The target is a PTS EIIA type-4 domain-containing protein from Myxococcota.

Target sequence: MPIDGCTTAPSPPPAASDSDPNGDAVRPRCGVVIIGHGTSATALLAAARSLLPVDGLDDAVAIDAGAGVTPALKARVCEVMGEVDIGGGILLVADLMGSSPCTCGVQQSVGHGFALVTGLNLAVLTKLGLLDRRQAPRALAEQCAESVKRSIVVKAHD

Starting nanobody, numbered sequentially along the chain: EVQLVESGGGLVQPGGSLTLSCAASGFTFSPRNMAWYRQAPGKKRELVAGISSGGRTRYMDSVKGRFTISRDNAKNSVYLQMNSLRAEDTAVYYCATNTLIRLSGGANILRRLWGQGTLVTVSS

Folding the sequences together gives this model.
């Protein structure tokens, strides 16, 4: 039970409220945090950005755990969660379920509405860059999970 | 200290022109992709134009043919030339790049770096 997780509150919305031209209220965008082993998260985010025609990942944050998760890194991840959650929650994208970077990301998301998707690759990131993130984290996570599954193909030559 | 500082905003009549500048400091500029964003009152921030380290440009549809992004690596600067300005171009314009924050043990955080913004008002 992660009751001693991060206590950072969601950030207030940007100075001007997000609304469409007709003045209707718009759901805040779900924040995106990518976390993984070594330097893989930043490398994959940079690669995904190079493939996207529109910068739908412009506000995403990638976190490399390097040699491993430390208390200092946990504190910085907590700060990131507070920065990316503008009231729309967080979609956490991690490399491996149950790994220390994944566990760290989940623990630091406790004070937020969030969903986790694992299997970090270019497919999930390019999908995220094309999705409208004014959806709940769970709905986004499910769409991303489908994209990850479809991206995995086996071809054999017998 | 890593900074982006925008300048060149102001009040201009429809059909007029402005050149925005963004001076970068505290990081190696030349390998960075740079972008201009804008945020009108009550609207979300949107990408206006981007320029890669190699000089390749991209533009949002509504500004193509009117706006030109450029960079000067010797001056650590990126520019947005805005021509044929319209009332809907009224916004605070922000310069942006990605920044890598290095932490102990080989950990890193990659996130957006934003400037403070410069206001462009297009009004009769």
């Amino acid at each position: 039970m992660p009751i001693d997780g991060c206590t950072t509150a969601p950030s207030p919305p940007p100075a001007a409220s997000d609304s469409d031209p007709n003045g209707d209220a718009v759901r805040p965008r779900c924040g995106v945090v990518i976390i993984g082993h070594g330097t893989s998260a930043t490398a994959l985010l940079a690669a995904a950005r190079s493939l996207l025609p529109v910068d739908g990942l412009d506000d995403a944050v990638a976190i490399d755990a390097g040699a491993g998760v430390t208390p200092a890194l946990k504190a910085r991840v907590c700060e990131v969660m507070g920065e990316v959650d503008i009231g729309g929650g967080i979609l956490l994208v991690a490399d491996l379920m149950g790994s220390s970077p994944c566990t760290c990301g989940v623990q630091q998301s406790v004070g937020h509405g969030f969903a986790l998707v694992t299997g970090l690759n270019l497919a999930v990131l390019t999908k995220l860059g094309l999705l409208d993130r004014r959806q709940a984290p769970r709905a986004l996570a499910e769409q991303c999970a489908e994209s990850v599954k479809r991206s995995i193909v086996v071809k054999a030559h017998d | 200290e890593v900074q982006l500082v925008e300048s060149g905003g102001g009040l201009v009549q429809p059909g007029g022109s402005l050149t925005l500048s963004c001076a970068a400091s505290g990081f190696t500029f030349s390998p960075r992709n740079m972008a201009w964003y804008r945020q009108a009152p009550g609207k979300k921030r949107e990408l206006v134009a981007g320029i890669s380290s190699g000089g390749r440009t991209r533009y949002m549809d509504s500004v193509k043919g009117r706006f030109t992004i450029s960079r000067d690596n010797a001056k650590n600067s990126v520019y947005l030339q805005m021509n044929s300005l319209r009332a809907e171009d009224t916004a605070v314009y922000y310069c942006a790049t990605n920044t890598l924050i290095r932490l102990s043990g080989g950990a890193n955080i990659l996130r957006r770096l934003w400037g403070q913004g410069t206001l462009v008002t297009v009004s009769s």

All structures and binding changes here are computed predictions, not measurements.

Should a variant carrying L100G, L110I and R112L be considered a predicted downgrade from the starting nanobody, our first template?

Result: Yes, a large downgrade. In the template's CDR3 loop, L100 rests against the target's T42, L110 against its T42 and L45, and R112 hydrogen-bonds to the backbone of its D58. The variant cannot be placed reliably on the target, and we cannot single out one substitution as the cause.

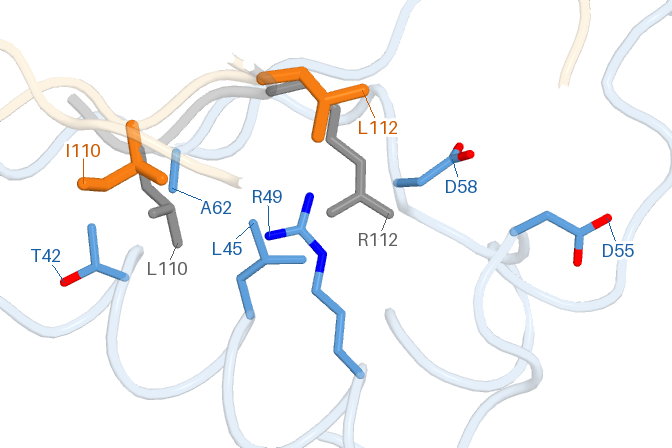
L110I and R112L near target T42, L45 and D58, with old side chains in gray, new ones in orange and target residues in blue. Dashes in these pictures mark polar contacts in a single prediction; the description keeps to bonds found in a majority of the models.

Would L100G alone be expected to raise or lower binding?

Result: Lower it, most likely. Glycine has no side chain to cover the target's helical T42. The binder shifts, and its N108 and L110 lose side-chain contacts with target D64 and L45, respectively. The leucine probably helps seat the rest of the loop.

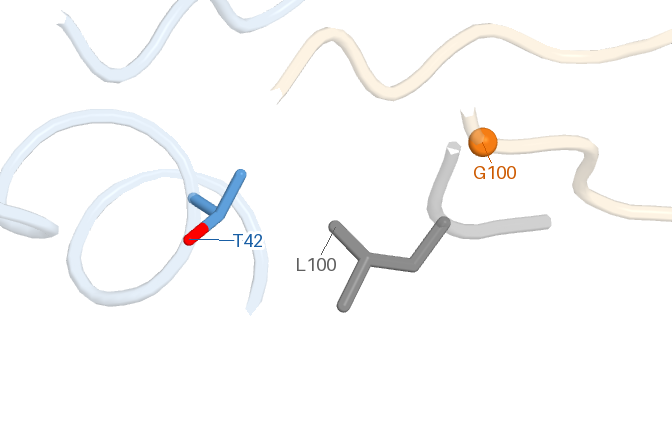
L100G beside target T42.

Is the target predicted to be bound less tightly after R58K, T99S and R111K?

Result: No, much more tightly, and this variant becomes the template. In CDR2, R58 lay against target P53, whereas K58 meets V54 and D55 in the same target loop and forms a salt bridge with D55. Binder position 99 still has no lasting contact, and K111 preserves the contact with target V61 and the salt bridge to E83. Elsewhere, binder R56 gains a hydrogen bond to the backbone of target L52, and binder R112 a salt bridge to target D58. Better charge pairing plausibly helps, though this step isolates no substitution.

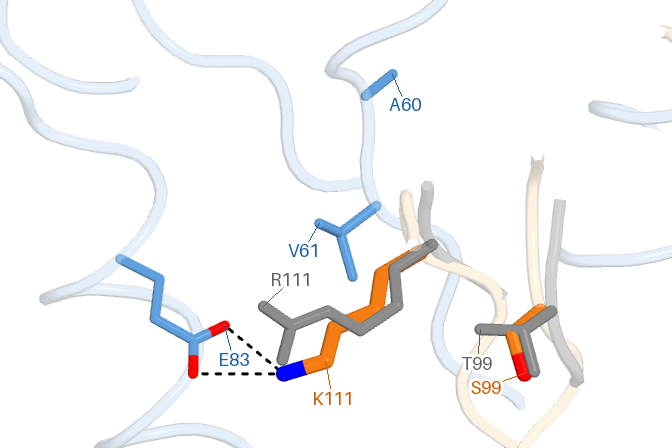
R111K and T99S, with target A60, V61 and E83.

Does K58V do anything to predicted binding at all?

Result: Yes, it weakens it greatly. Valine still meets the target's V54, but it is short and uncharged, and both the packing and the salt bridge with target D55 disappear. This suggests that lysine's reach to the acid is what counts.

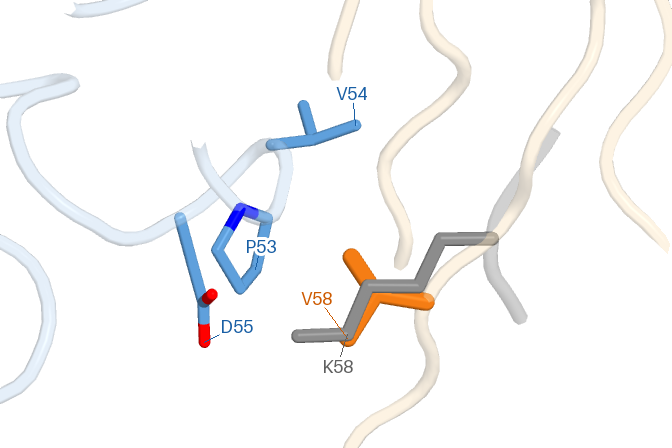
K58V beside target P53, V54 and D55.

Should we expect G50R, R56P and L110I together to be a downgrade from the template?

Result: Yes, a large one. Binder R50 loses glycine's faint contact with target V54, and proline cannot supply R56's hydrogen bond to target L52. Binder I110 keeps the leucine's contacts. The pose shifts and binder K58 no longer lies against target V54 and D55, so a disturbed CDR2 is one plausible cause.

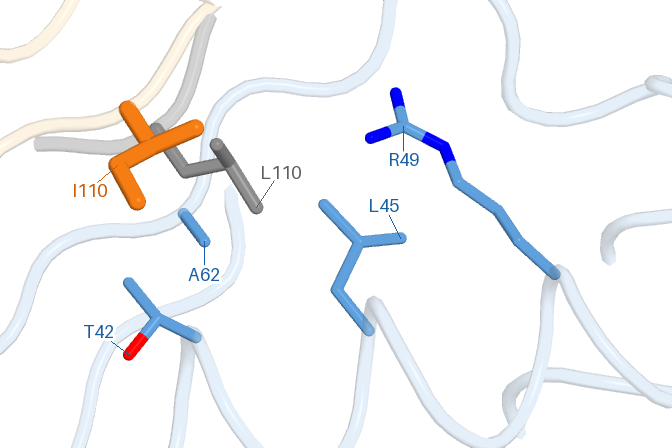
L110I among target T42, L45, R49 and A62.

Would G106S, K111Y and R112K be expected to raise or lower binding?

Result: Lower it sharply, most likely. In the template, G106 grazes target T39 and G66, while K111 and R112 pair with target E83 and D58. Tyrosine removes a positive charge, and lysine offers fewer hydrogen-bond donors than arginine, but the variant's placement is too uncertain to show what goes missing.

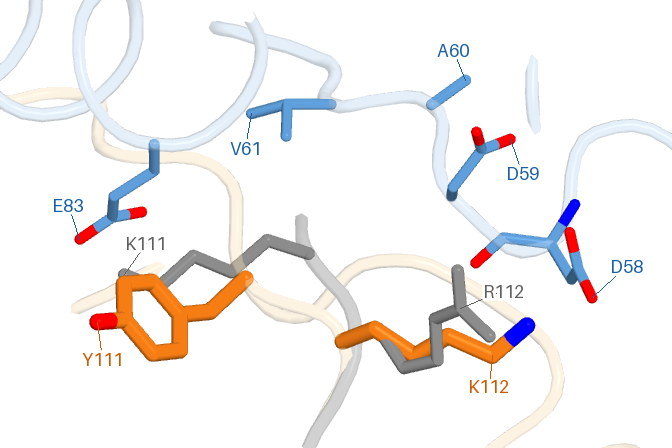
K111Y and R112K laid onto the template's pose, near target D58, V61 and E83.

Will the modelled grip on the target loosen after N33V, N108L and L110E?

Result: Yes, considerably. In CDR1, V33 loses asparagine's hydrogen bond to the backbone of target V54. Binder L108 keeps its backbone bond with target D64 but loses the side-chain one. Binder E110 trades contact with target T42 for a salt bridge to R49, which apparently cannot make up for the combined losses.

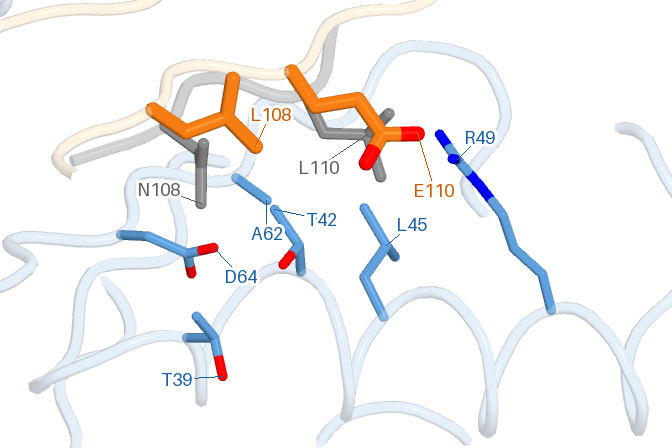
L110E and N108L, with target T42, R49, A62 and D64.

Do K58R, A107S and R112V make any difference to predicted binding?

Result: Yes, they weaken it greatly. Binder S107 adds a hydrogen bond to the backbone of target A65, but the pose shifts, and the salt bridges from binder positions 58 and 112 to target D55 and D58 vanish. As in the starting design, arginine at 58 does not pair with D55, so positive charge alone seems insufficient there.

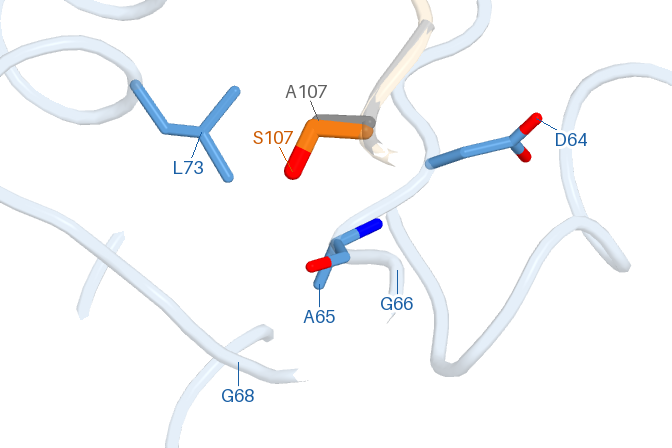
A107S near target A65, G66 and L73.

Is the variant with G50A, S52M and I101T a predicted downgrade?

Result: Yes, a large downgrade. Binder positions 50 and 52 lose their light contact with target V54, while T101 grazes target R76 much as isoleucine did. Binder R112 gains a salt bridge to target D55 but also nears the like-charged R49. Larger side chains may be unsettling CDR2, whose R56 and K58 also lose contacts.

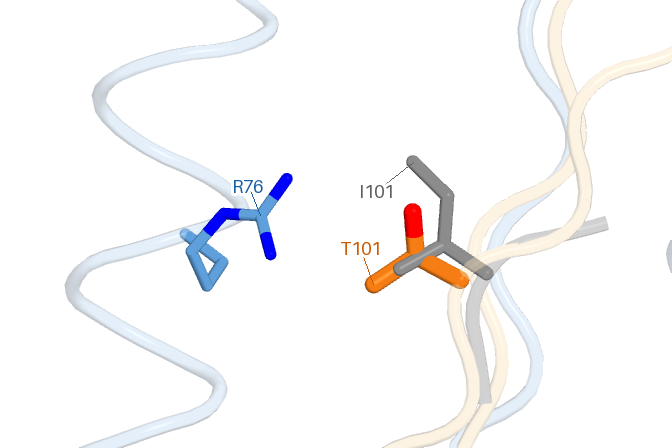
I101T beside target R76.

Would you expect G50I, I101Q and L110W to raise or lower binding?

Result: Neither; predicted binding is about unchanged, and we keep the template. Binder I50 settles against target V54 and D55, and Q101 hydrogen-bonds to target R76. Binder W110 keeps the backbone bond to target A62, but both it and L100 lose contact with target T42. Gains and losses may roughly cancel.

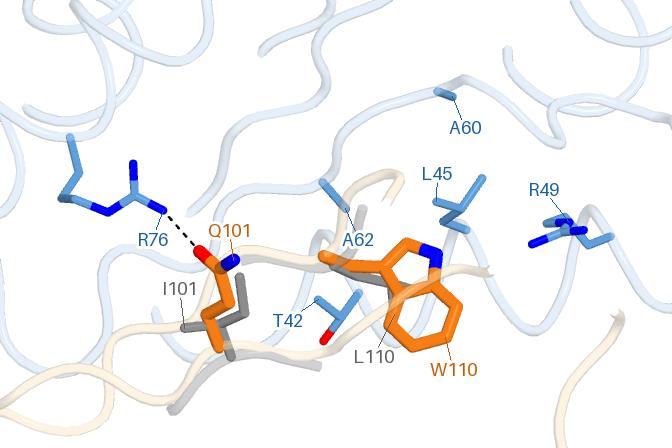
L110W and I101Q, with target T42, A62 and R76.

Is the target predicted to be held less tightly after L103Q, G105H and K111P?

Result: Yes, far less tightly. In the template, L103 leans on target R76, G105 pairs backbone to backbone with target A67, and K111 bridges to target E83. Proline removes a charge and constrains the backbone, and histidine adds bulk. Either could upset the loop, but no dependable pose emerges to tell us.

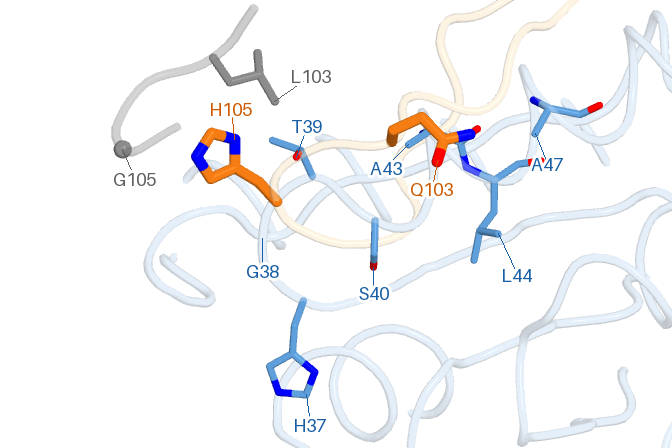
L103Q and G105H laid onto the template's pose, near target H37, G38, T39 and S40.

Does G106Q by itself do anything to computed binding?

Result: Yes, it weakens it severely, leaving no trustworthy placement. The glycine only brushes target T39 and G66, so its contacts do not explain the drop. Perhaps the loop needs a backbone shape that favors glycine, or has no room for a side chain.

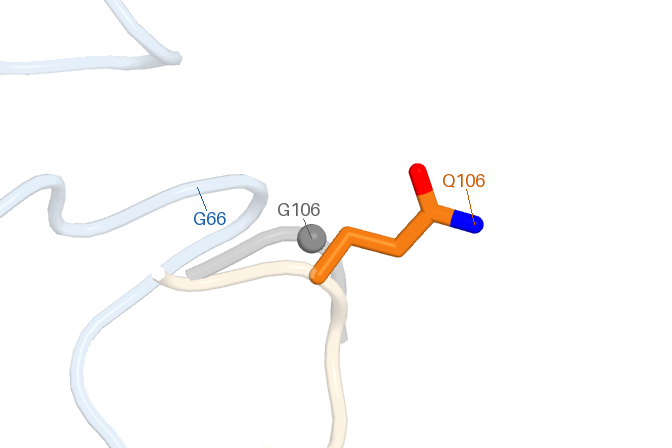
G106Q beside target G66.

Should L100I, G106Y and R112G count as a predicted downgrade from the template?

Result: Yes, a large one, again without a reliable pose. This step reshapes the side chain against target T42, removes the arginine paired with target D58 and replaces binder G106. Losing that glycine might suffice, given the previous step, but we cannot separate the effects.

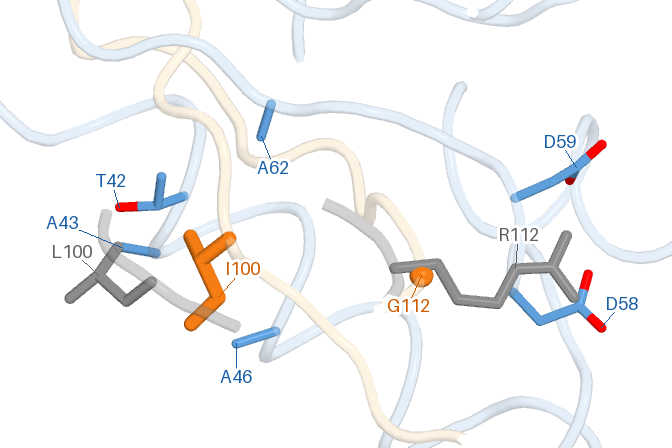
L100I and R112G laid onto the template's pose, near target T42, D58 and D59.

Would R112N alone be expected to raise or lower binding?

Result: Lower it, most likely by a lot. Asparagine keeps the hydrogen bond to the backbone of target D58 and adds one to target R49, but cannot form a salt bridge. Binder K58 also loses its bridge to target D55. Neutral hydrogen bonds seem a poor replacement for charge beside this acidic loop.

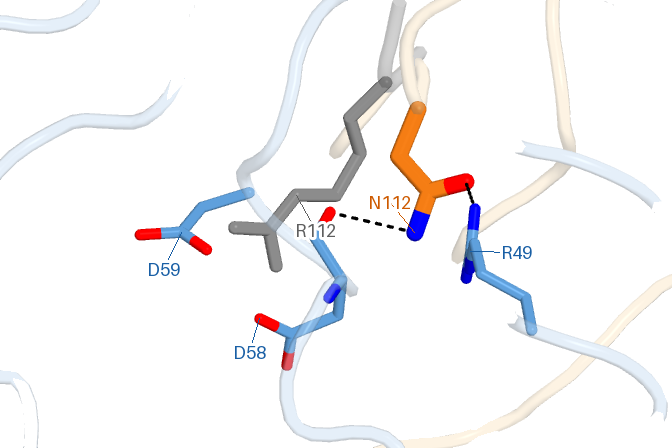
R112N with target R49, D58 and D59.

Will the target be bound less tightly in the prediction after N98L?

Result: Yes, much less tightly. In CDR3, N98 hydrogen-bonds to the target's helical R49, which the nonpolar leucine only skims. The binder shifts, its R112 approaches that positively charged R49, and its K58 parts from target D55. A polar partner for R49 appears to steady the wider interface.

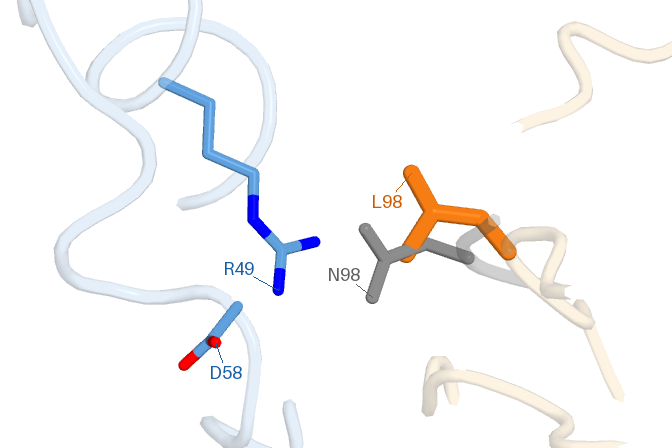
N98L beside target R49 and D58.

Does N98G change predicted binding at all?

Result: Yes, it weakens it greatly. Glycine loses the bond to target R49, and binder R56 and K58 again let go of target L52 and D55. Since removing the side chain also hurts, the missing polar group is a likelier explanation than leucine's bulk.

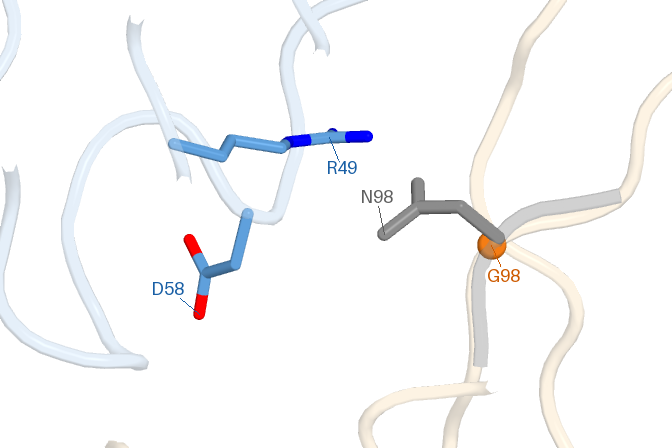
N98G beside target R49 and D58.

Should the N98Q variant be considered a predicted downgrade?

Result: No, an upgrade, and it becomes the template. Glutamine carries the same amide one carbon farther out. It keeps the hydrogen bond to target R49, lies against that residue and also bonds to the backbone of target L57, D58 and A60. Binder L110 regains target L45, although I109 loses target V80 and R112 its bond to the backbone of target D58. The amide's longer reach probably outweighs those losses.

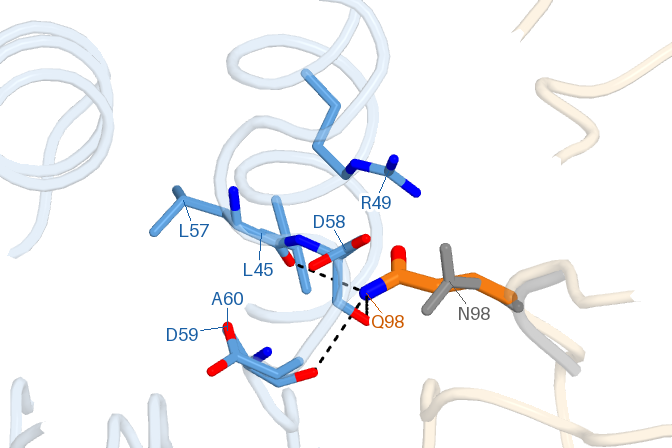
N98Q among target R49, L57, D58 and A60.

Relative to this template, would L110K be expected to raise or lower binding?

Result: Lower it steeply, most likely. Leucine nestles against T42 and L45 on the target's helix while its backbone pairs with target A62. The variant has no credible pose to inspect, but burying a charge against that largely nonpolar patch is probably costly.

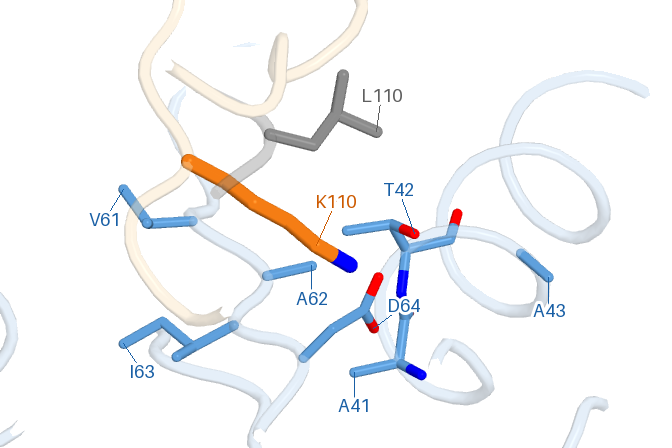
L110K laid onto the template's pose, near target T42, V61 and A62.

The best design overall carries R58K, N98Q, T99S and R111K, and is predicted to bind far better than the starting nanobody.

Its sequence: EVQLVESGGGLVQPGGSLTLSCAASGFTFSPRNMAWYRQAPGKKRELVAGISSGGRTKYMDSVKGRFTISRDNAKNSVYLQMNSLRAEDTAVYYCATQSLIRLSGGANILKRLWGQGTLVTVSS

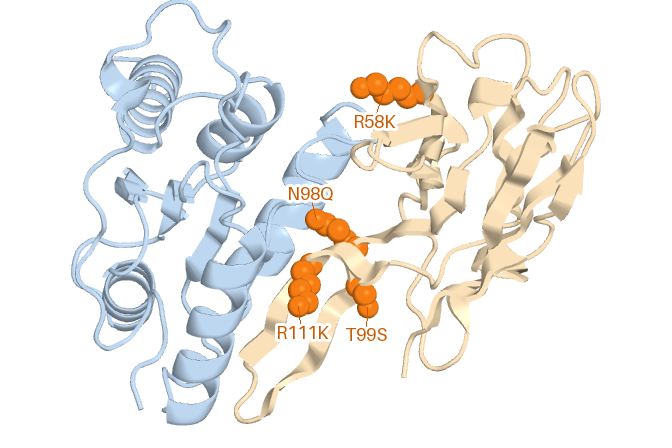
The final complex, with the target in pale blue, the binder in pale orange and side chains that differ from the start as orange spheres.

What, then, does this target want from a binder? The predictions favor positive charges facing its acidic loop: lysine at binder position 58 for target D55, and arginine at 112 for target D58. At binder position 98 they favor an amide, preferably glutamine, which links target R49 to the backbone of that loop.

They also favor leucines at binder positions 100 and 110 against the helix around target T42. In the best design, binder G105, N108 and L110 pair backbone to backbone with target A67, D64 and A62, while binder K111 meets target E83.

The changes to avoid, by these predictions, are removing the charge at binder position 58 or 112, dropping the amide at 98, stripping the side chain from 100, putting a charge at 110 and replacing the glycine at 106. A new hydrogen bond or salt bridge is worth judging against the contacts lost around it.